Mutations in a nanobody designed against the toxin YoeB

A loop asparagine of the target, the bacterial toxin YoeB, stood out in the modelled starting complex, where the nanobody binder gathered leucine, tyrosine and asparagine side chains around it. The site extended across neighbouring strands to a helix and the C-terminal tail. The effect of every mutation was inferred from computer models of the complex, so structures and outcomes alike were computed rather than measured.

Target sequence: MSERKLAWTDEAWKDYIYWQSQDKKTLKRINKLIKETKSLPFEGIGKPEPLKENLSGFWSRRIDDTNRLVYAVDDDYLTIISCRYHYQL

Starting binder sequence: QVQLQESGGGLVQPGGSLRLSCAASGFISSFALLSWVRQAPGEGREWVSYINLYNGKTYYADSVKGRFTIARDNVKNTLYLLMDSLKSDDTAVYYCARVYVGSLDLGSDDGLGVWGQGTQVTVSS

Structure prediction before any mutation:
Amino acid sequence: MSERKLAWTDEAWKDYIYWQSQDKKTLKRINKLIKETKSLPFEGIGKPEPLKENLSGFWSRRIDDTNRLVYAVDDDYLTIISCRYHYQL
Amino acid sequence: QVQLQESGGGLVQPGGSLRLSCAASGFISSFALLSWVRQAPGEGREWVSYINLYNGKTYYADSVKGRFTIARDNVKNTLYLLMDSLKSDDTAVYYCARVYVGSLDLGSDDGLGVWGQGTQVTVSS
Repeated sequence: MSERKLAWTDEAWKDYIYWQSQDKKTLKRINKLIKETKSLPFEGIGKPEPLKENLSGFWSRRIDDTNRLVYAVDDDYLTIISCRYHYQL
Repeated sequence: QVQLQESGGGLVQPGGSLRLSCAASGFISSFALLSWVRQAPGEGREWVSYINLYNGKTYYADSVKGRFTIARDNVKNTLYLLMDSLKSDDTAVYYCARVYVGSLDLGSDDGLGVWGQGTQVTVSS
């Protein structure tokens, strides 16, 4: 099987559209993170880490000081959960 | 859009039991985090319990662990909070929420999920 398909939750899509109108540099960073995550879901740029506690099962990569890319990976899909703000447990 | 409605609150004696229900209208993603939160008069909001719909795991605040149980009925699209061994300290308005994963800050604005109107639980003899 080639690369995983890309999917978005409604919330993640709203975040992505926000960045298109607000900050193109942040959007480019998100695109770079997504591209790398599709081929290397648990390694690479943005210091990927597994989330814990109530967010267990999701992973995070750093967009910048304020924002994180939160995602889930299975055999078929890379699903973007959010790409704005920083989660707290 | 998703709307949440809590029910099942009421007056109960210490040591009693109650089951709260949260009916959801609209779609709840299998990637959602659902929660019960409570607020006593003059106090801040306190997380009571979470359920992660992606992996089915549940989490509880230390103050309710062993007494409260969170559960989901996917067919009825309903979230429950089963409360046993109730104490006067459990008196509060209880809210259910679909929490936005991007931010778990309990402020009233951006980054929060969808919240219900709340249901009052009063534990008094």

Numbering ran sequentially along each chain, without an antibody scheme. Each step was made on the parent sequence, meaning the best design so far, and mutations were carried forward only where stated.

Step 1 changed binder leucine 33 to threonine and aspartate 110 to valine, which weakened the predicted association relative to the parent sequence. Leu33 in CDR1 had rested against target Asn54, while Asp110 in CDR3 had only grazed target Tyr85. The variant could not be placed reliably, and neither mutation could be blamed individually.

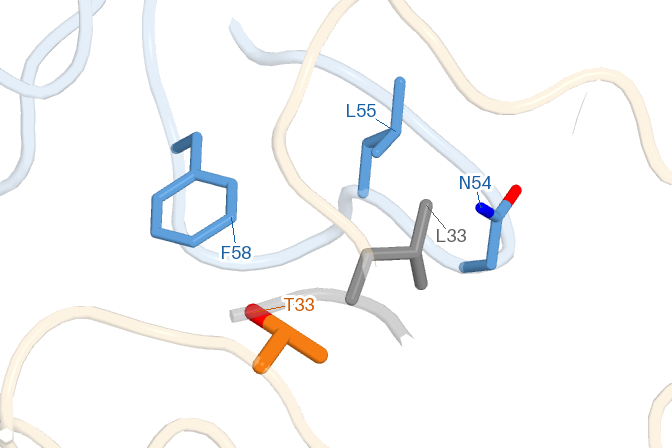
Leucine 33 to threonine near target Asn54, Leu55 and Phe58, with the old side chain gray, the new one orange and target residues blue. These views use one predicted model apiece and draw its polar contacts as dashes; a bond that most other predictions lack is treated as absent in the text.

Step 2, phenylalanine 31 to aspartate with asparagine 52 to aspartate, was a losing pair for predicted binding. Binder Phe31 in CDR1 had covered target Thr9, Ala72, Thr79 and Ile81, and Asn52 in CDR2 had hydrogen-bonded to the target backbone at Asn54 and Ser56. No dependable arrangement emerged, possibly because burying a negative charge at either position was costly.

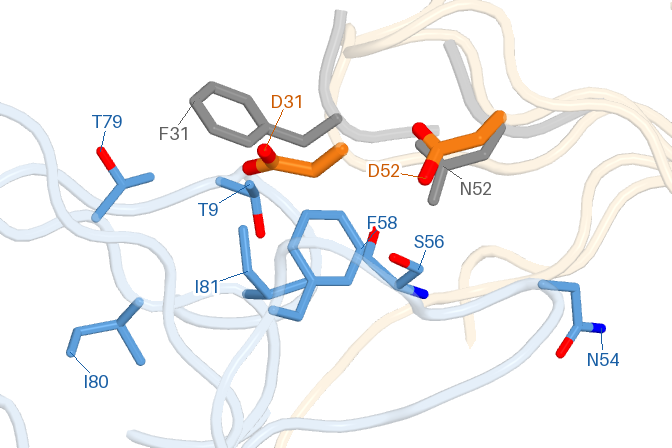
Phenylalanine 31 and asparagine 52 to aspartate, overlaid on the earlier pose near target Asn54, Ser56, Phe58 and Ile81.

In terms of predicted binding, step 3, asparagine 55 to valine, improved on the parent sequence. This CDR2 residue exchanged a hydrogen bond to the backbone of target Ser56 for close packing against that residue, while binder Phe31 lost contact with target Thr9. Valine may have been cheaper to remove from water, and it was carried forward.

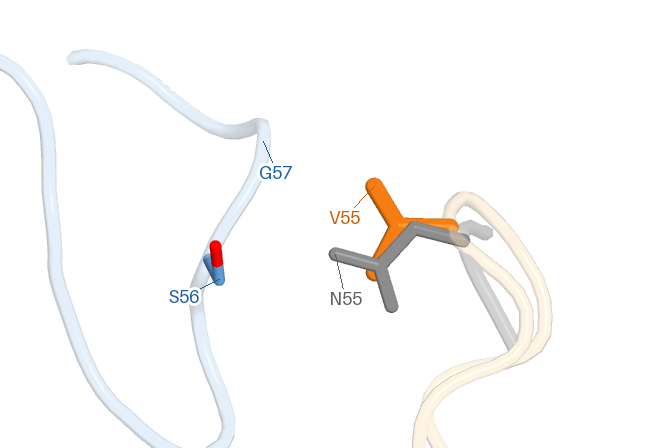
Asparagine 55 to valine beside target Ser56 and Gly57.

Relative to the parent sequence, tyrosine 54 to phenylalanine in step 4 weakened the modelled association. Both rings, in CDR2, lay against target Gly57, Phe58 and Ala72, although binder Ser103 lost its contact with target Tyr85. The hydroxyl appeared to matter, but the local contacts did not show why.

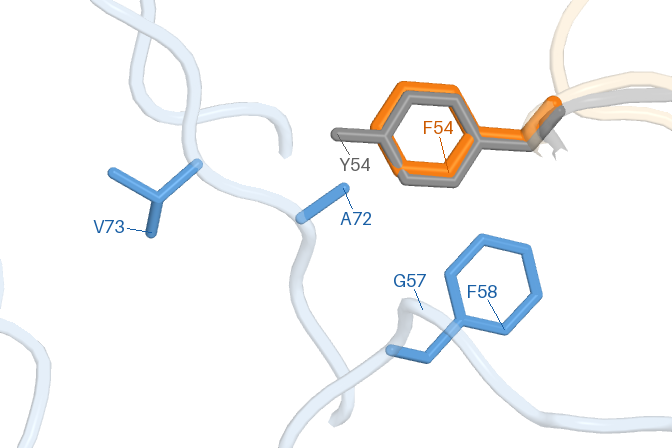
Tyrosine 54 to phenylalanine beside target Gly57, Phe58, Ala72 and Val73.

Step 5, glycine 102 to alanine, counted as a heavy loss for predicted binding. Binder Gly102 in CDR3 had skimmed target Ser82 and the stretch from Arg84 to Tyr87, and the variant found no well-defined position. A side chain may have crowded this approach or disfavored a backbone shape available to glycine.

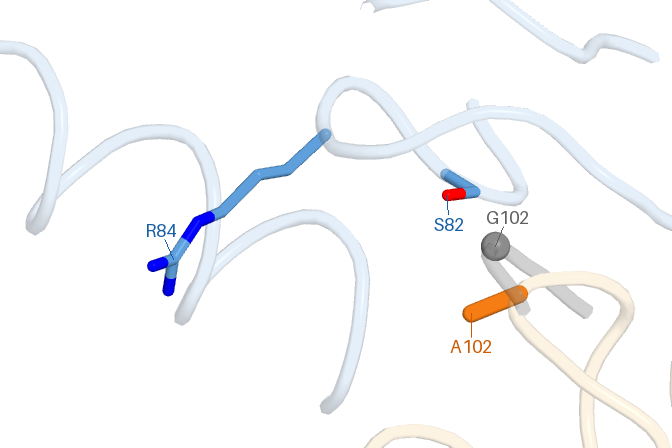
Glycine 102 to alanine near target Ser82 and Arg84.

For computed binding, step 6, leucine 104 to valine with glycine 107 to aspartate, was a large setback. Within CDR3, Leu104 had leaned on target Gln88, whereas Gly107 had no consistent partner. The variant's placement was uncertain, and shorter reach at 104 could not be separated from added charge or lost flexibility at 107.

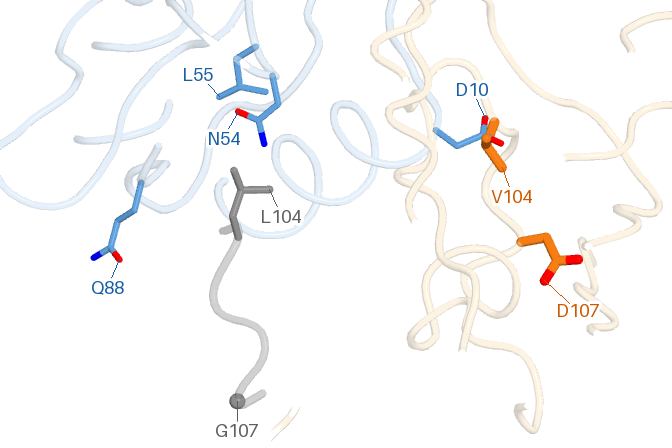
Leucine 104 to valine and glycine 107 to aspartate, overlaid on the earlier pose near target Asp10, Asn54, Leu55 and Gln88.

Step 7, phenylalanine 31 to glutamine with leucine 104 to histidine, greatly weakened the predicted association. In the parent, binder Phe31 had met target Phe58, Ala72, Thr79 and Ile81, and binder Leu104 had met Gln88. No reliable complex was obtained. Making both hydrophobic positions polar was a plausible cause, though the share of each was unknown.

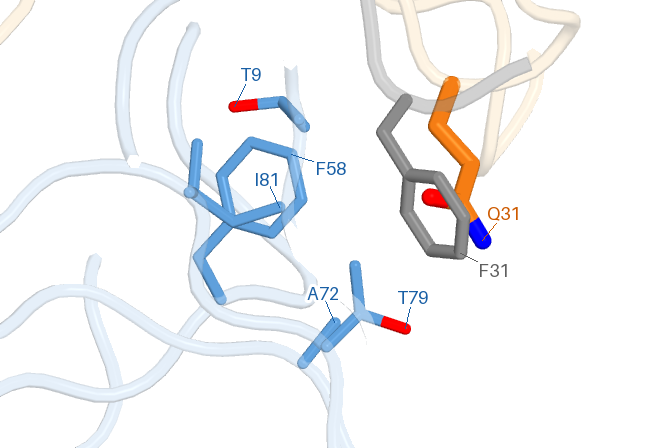
Phenylalanine 31 to glutamine, overlaid on the earlier pose near target Phe58, Ala72, Thr79 and Ile81.

Step 8, tyrosine 59 to valine, was a winner for predicted binding. The smaller CDR2 residue gave up a hydrogen bond to the backbone of target Glu53 but still touched Glu53 and Asn54, and binder Lys57 now settled against Glu53. Removing the ring may have let the loops fit together more easily. Val59 was retained.

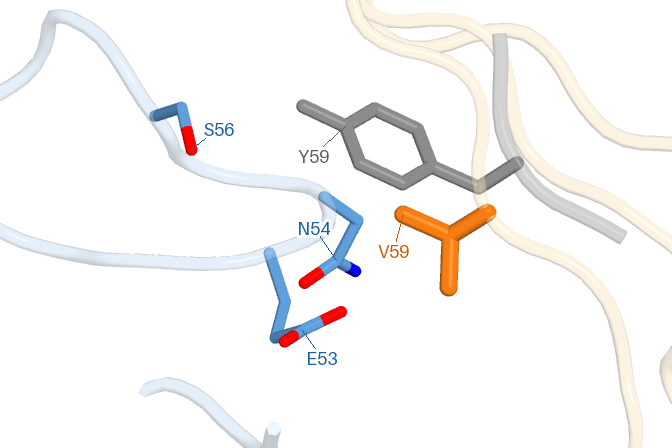
Tyrosine 59 to valine beside target Glu53, Asn54 and Ser56.

In modelled binding, step 9, phenylalanine 31 to histidine, fell behind the parent sequence. Histidine kept target Thr79 and Ile81 and reached Phe58, but left Thr9 and Ala72. Binder Arg98 gained a salt bridge to target Asp10, while binder Leu33 and Val59 parted from Asn54, and Ser103 from Tyr85. A smaller, more polar ring probably suited the largely nonpolar strand surface less well.

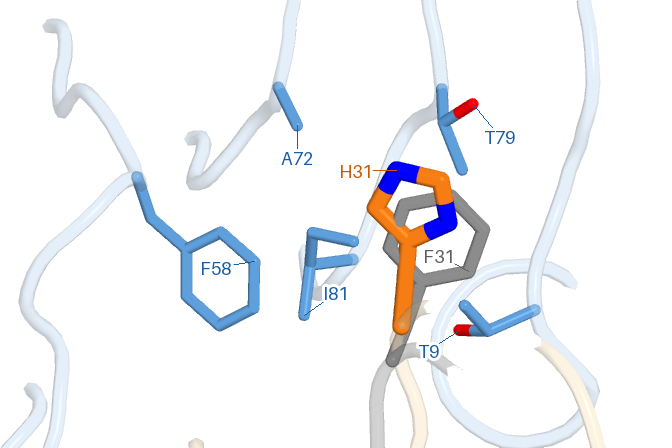
Phenylalanine 31 to histidine among target Thr9, Phe58, Ala72, Thr79 and Ile81.

Step 10 returned valine 55 to asparagine and weakened the predicted association. Asparagine hydrogen-bonded to both the backbone and side chain of target Ser56, replacing valine's packing, and binder Leu33 lost touch with target Asn54. The result agreed with step 3 and suggested that these hydrogen bonds did not repay the ones surrendered to water.

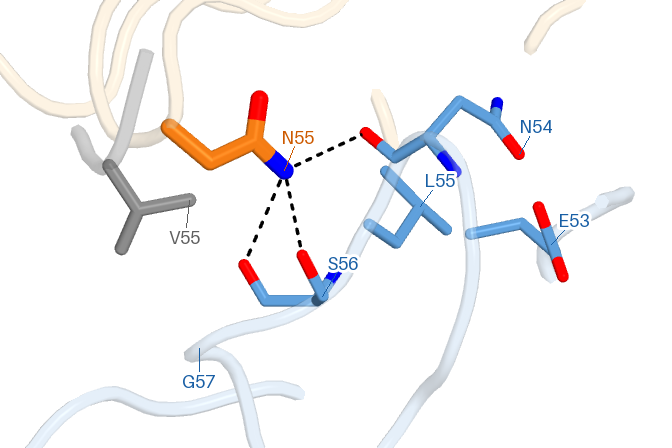
Valine 55 to asparagine beside the target loop from Glu53 to Gly57.

Step 11, tyrosine 50 to serine, was a losing mutation for computed binding. Binder Tyr50 in CDR2 had pressed against target Asn54, whereas serine made no lasting contact with the target. It was presumably too short to span the gap.

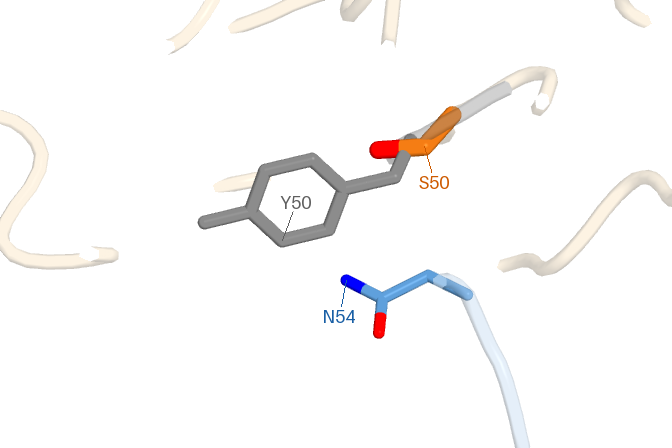
Tyrosine 50 to serine near target Asn54.

In terms of predicted binding, step 12, serine 30 to arginine with leucine 112 to tyrosine, was an advance on the parent sequence. In CDR1, Arg30 formed a salt bridge with target Asp74, where serine had lacked a stable partner. In CDR3, Tyr112 abandoned the leucine's contacts with target Asp10 and Glu11.

Elsewhere, binder Tyr50 gained a hydrogen bond to the Asn54 backbone, the Gly102 backbone bonded to target Ser82, and Leu104 reached target Leu55. Binder Leu33 and Val59 withdrew from Asn54, and Ser103 from Tyr85. The salt bridge was an appealing explanation, but neither mutation was tested alone. Both were carried forward.

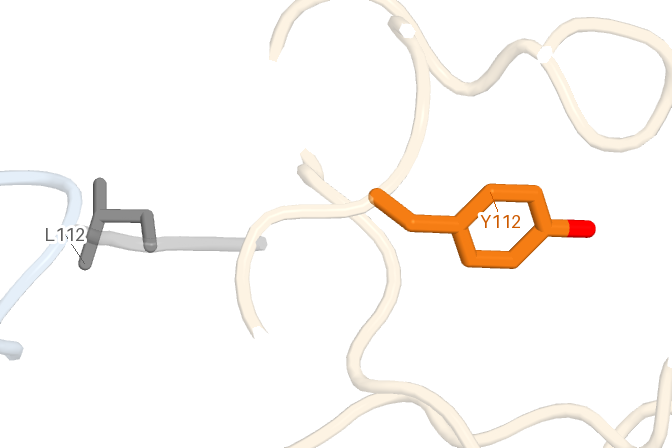
Leucine 112 to tyrosine, with the old binder overlaid on the new pose and no target residue near enough to draw.

Relative to the parent sequence, phenylalanine 31 to threonine in step 13 weakened the computed association. Threonine held target Phe58 and Ile81 but no longer reached Ala72 or Thr79. New contacts from binder Leu33 to target Phe58, Val101 to Leu55, and Tyr54 to the Val73 backbone apparently could not make up for the missing ring.

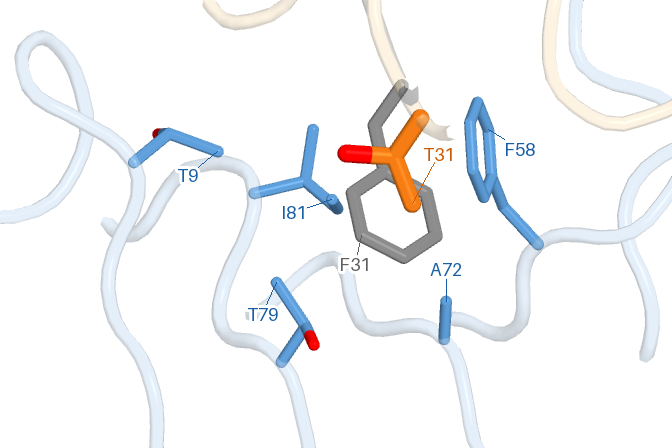
Phenylalanine 31 to threonine among target Phe58, Ala72, Thr79 and Ile81.

Step 14, tyrosine 100 to arginine with serine 103 to tyrosine, came out as a loss for predicted binding. Tyr100 in CDR3 had lain against Glu11 and hydrogen-bonded to Lys14 on the target helix, whereas arginine only brushed Glu11 despite its complementary charge. Binder Ser103 had lightly touched target Tyr85, Tyr87 and Gln88, and its replacement grazed only Tyr85. Losing the helix contacts was a possible cause, but the pairing left this unresolved.

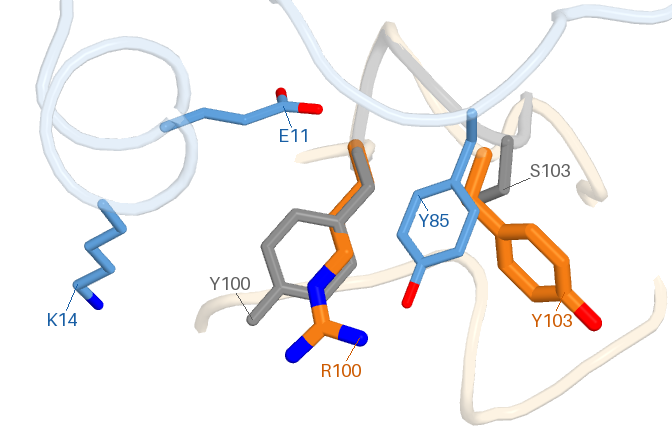
Tyrosine 100 to arginine and serine 103 to tyrosine near target Glu11, Lys14 and Tyr85.

For modelled binding, step 15, tyrosine 54 to arginine, was a large move backward. Arginine preserved the contacts with target Gly57, Phe58 and Ala72, and added hydrogen bonds to the Gly57 and Val73 backbones and a salt bridge to Asp74. Binder Phe31 and Leu33 also gained contacts. However, binder Arg30 lost its own bridge to Asp74, and the hydrogen bonds from Tyr50 to target Asn54 and Val101 to target Glu11 disappeared. The new arginine may have competed with Arg30 and unsettled the wider interface.

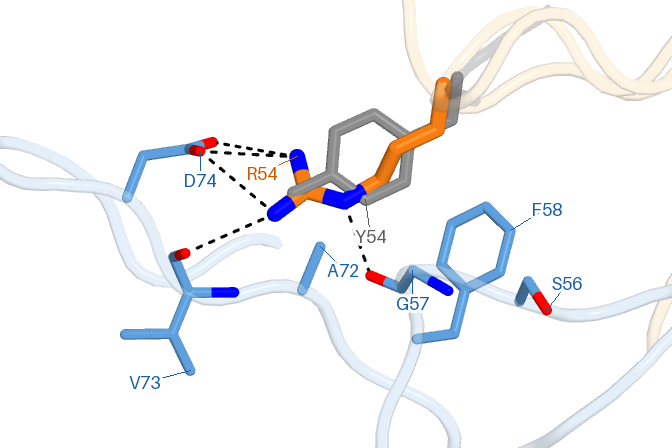
Tyrosine 54 to arginine near target Gly57, Phe58, Ala72, Val73 and Asp74.

Step 16, glycine 102 to asparagine, weakened the predicted association. The glycine backbone had hydrogen-bonded to target Glu11, Ser82 and the Tyr87 backbone. Asparagine instead bonded to the Arg84 backbone and lay against Tyr85, while binder Leu104 lost target Tyr87 and Val101 gained Leu55. As with alanine, a side chain seemed to hinder the close approach of CDR3.

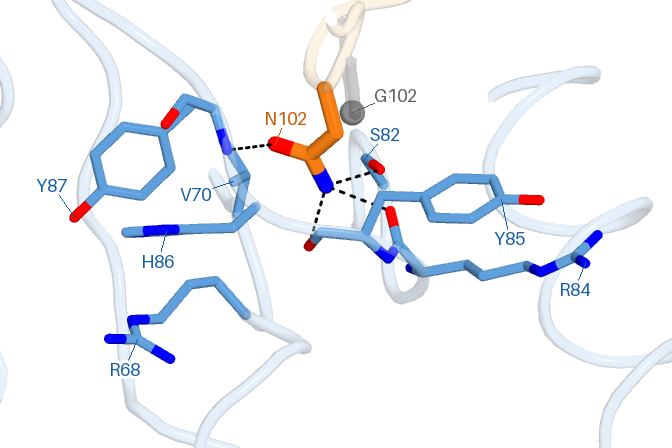
Glycine 102 to asparagine near target Ser82, Arg84, Tyr85 and Tyr87.

Step 17, phenylalanine 31 to methionine, lost by a wide margin in computed binding. Methionine touched the same target residues, Phe58, Ala72, Thr79 and Ile81. Binder Gly102 lost its hydrogen bond to target Ser82, while Leu33 gained target Phe58 and Tyr100 gained Asp15 and Tyr85. These contacts did not explain the size of the drop, although a flexible chain may have substituted poorly for a flat, rigid ring.

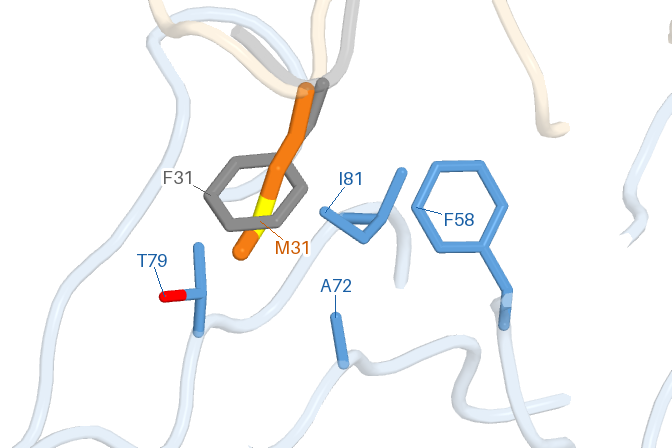
Phenylalanine 31 to methionine among target Phe58, Ala72, Thr79 and Ile81.

In terms of predicted binding, step 18, tyrosine 50 to tryptophan, fell far below the parent sequence. Tryptophan still lay against target Asn54 but lacked the hydrogen bond to its backbone, and binder Phe31 picked up target Thr9. Together with the serine result, this suggested that the position called for tyrosine's particular reach and terminal hydroxyl.

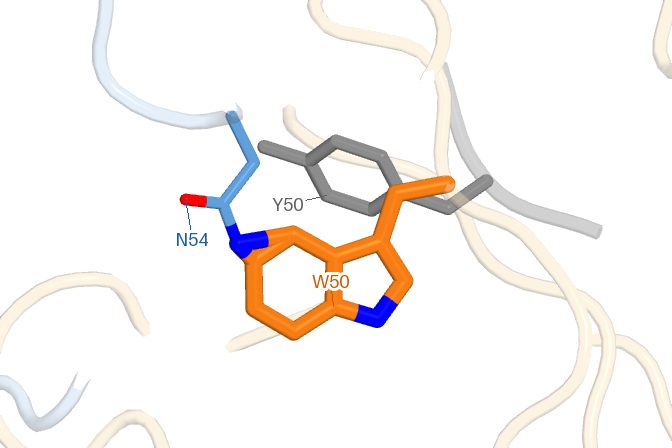
Tyrosine 50 to tryptophan beside target Asn54.

Relative to the parent sequence, asparagine 52 to tryptophan in step 19 greatly weakened the modelled association. The hydrogen bonds to the target backbone at Asn54 and Ser56 gave way to contact with Ile81, and the binder shifted. Its Tyr54 left target Gly57 and Ala72, and Val55 left Ser56. The indole was probably too bulky for the space asparagine had occupied.

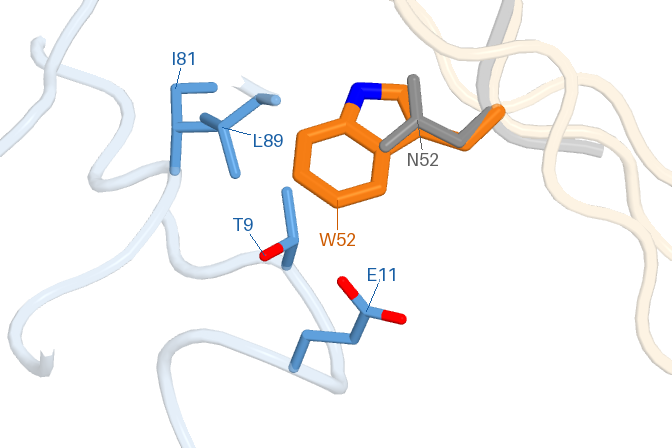
Asparagine 52 to tryptophan, with the old binder overlaid on the new pose near target Thr9, Glu11, Ile81 and Leu89.

The best design overall came from step 12 and combined serine 30 to arginine, asparagine 55 to valine, tyrosine 59 to valine and leucine 112 to tyrosine. Its predicted binding was far better than that of the starting design, and its interface was modelled with confidence.

Final binder sequence: QVQLQESGGGLVQPGGSLRLSCAASGFISRFALLSWVRQAPGEGREWVSYINLYVGKTVYADSVKGRFTIARDNVKNTLYLLMDSLKSDDTAVYYCARVYVGSLDLGSDDGYGVWGQGTQVTVSS

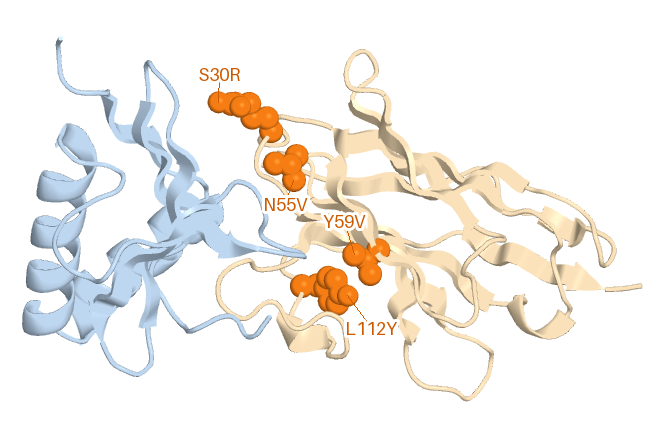
The final complex, with the target pale blue, the binder pale orange and side chains that differ from the start as orange spheres.

The predictions favored a binder that covered the target strands with aromatic rings. Phenylalanine at binder position 31, over target Phe58, Ala72, Thr79 and Ile81, outperformed histidine, threonine and methionine, and tyrosine at 54 outperformed phenylalanine and arginine. Along the target loop from Glu53 to Ser56, they favored binder Tyr50 and Asn52 for hydrogen bonds to the backbone, with compact valines at 55 and 59. Arginine at 30, facing target Asp74, was favored in combination with tyrosine at 112.

In CDR3, the predictions favored glycine at 102, which brought the binder backbone close to target Glu11, Ser82 and Tyr87. Binder Tyr100, Val101 and Leu104 supplied the surrounding aromatic and aliphatic contacts, although Val101 was never varied and the others changed only in pairs. The changes to avoid were a side chain at 102, bulk at 52, a smaller or larger residue at 50, loss of the phenyl ring at 31, and an arginine at 54 that could compete for target Asp74.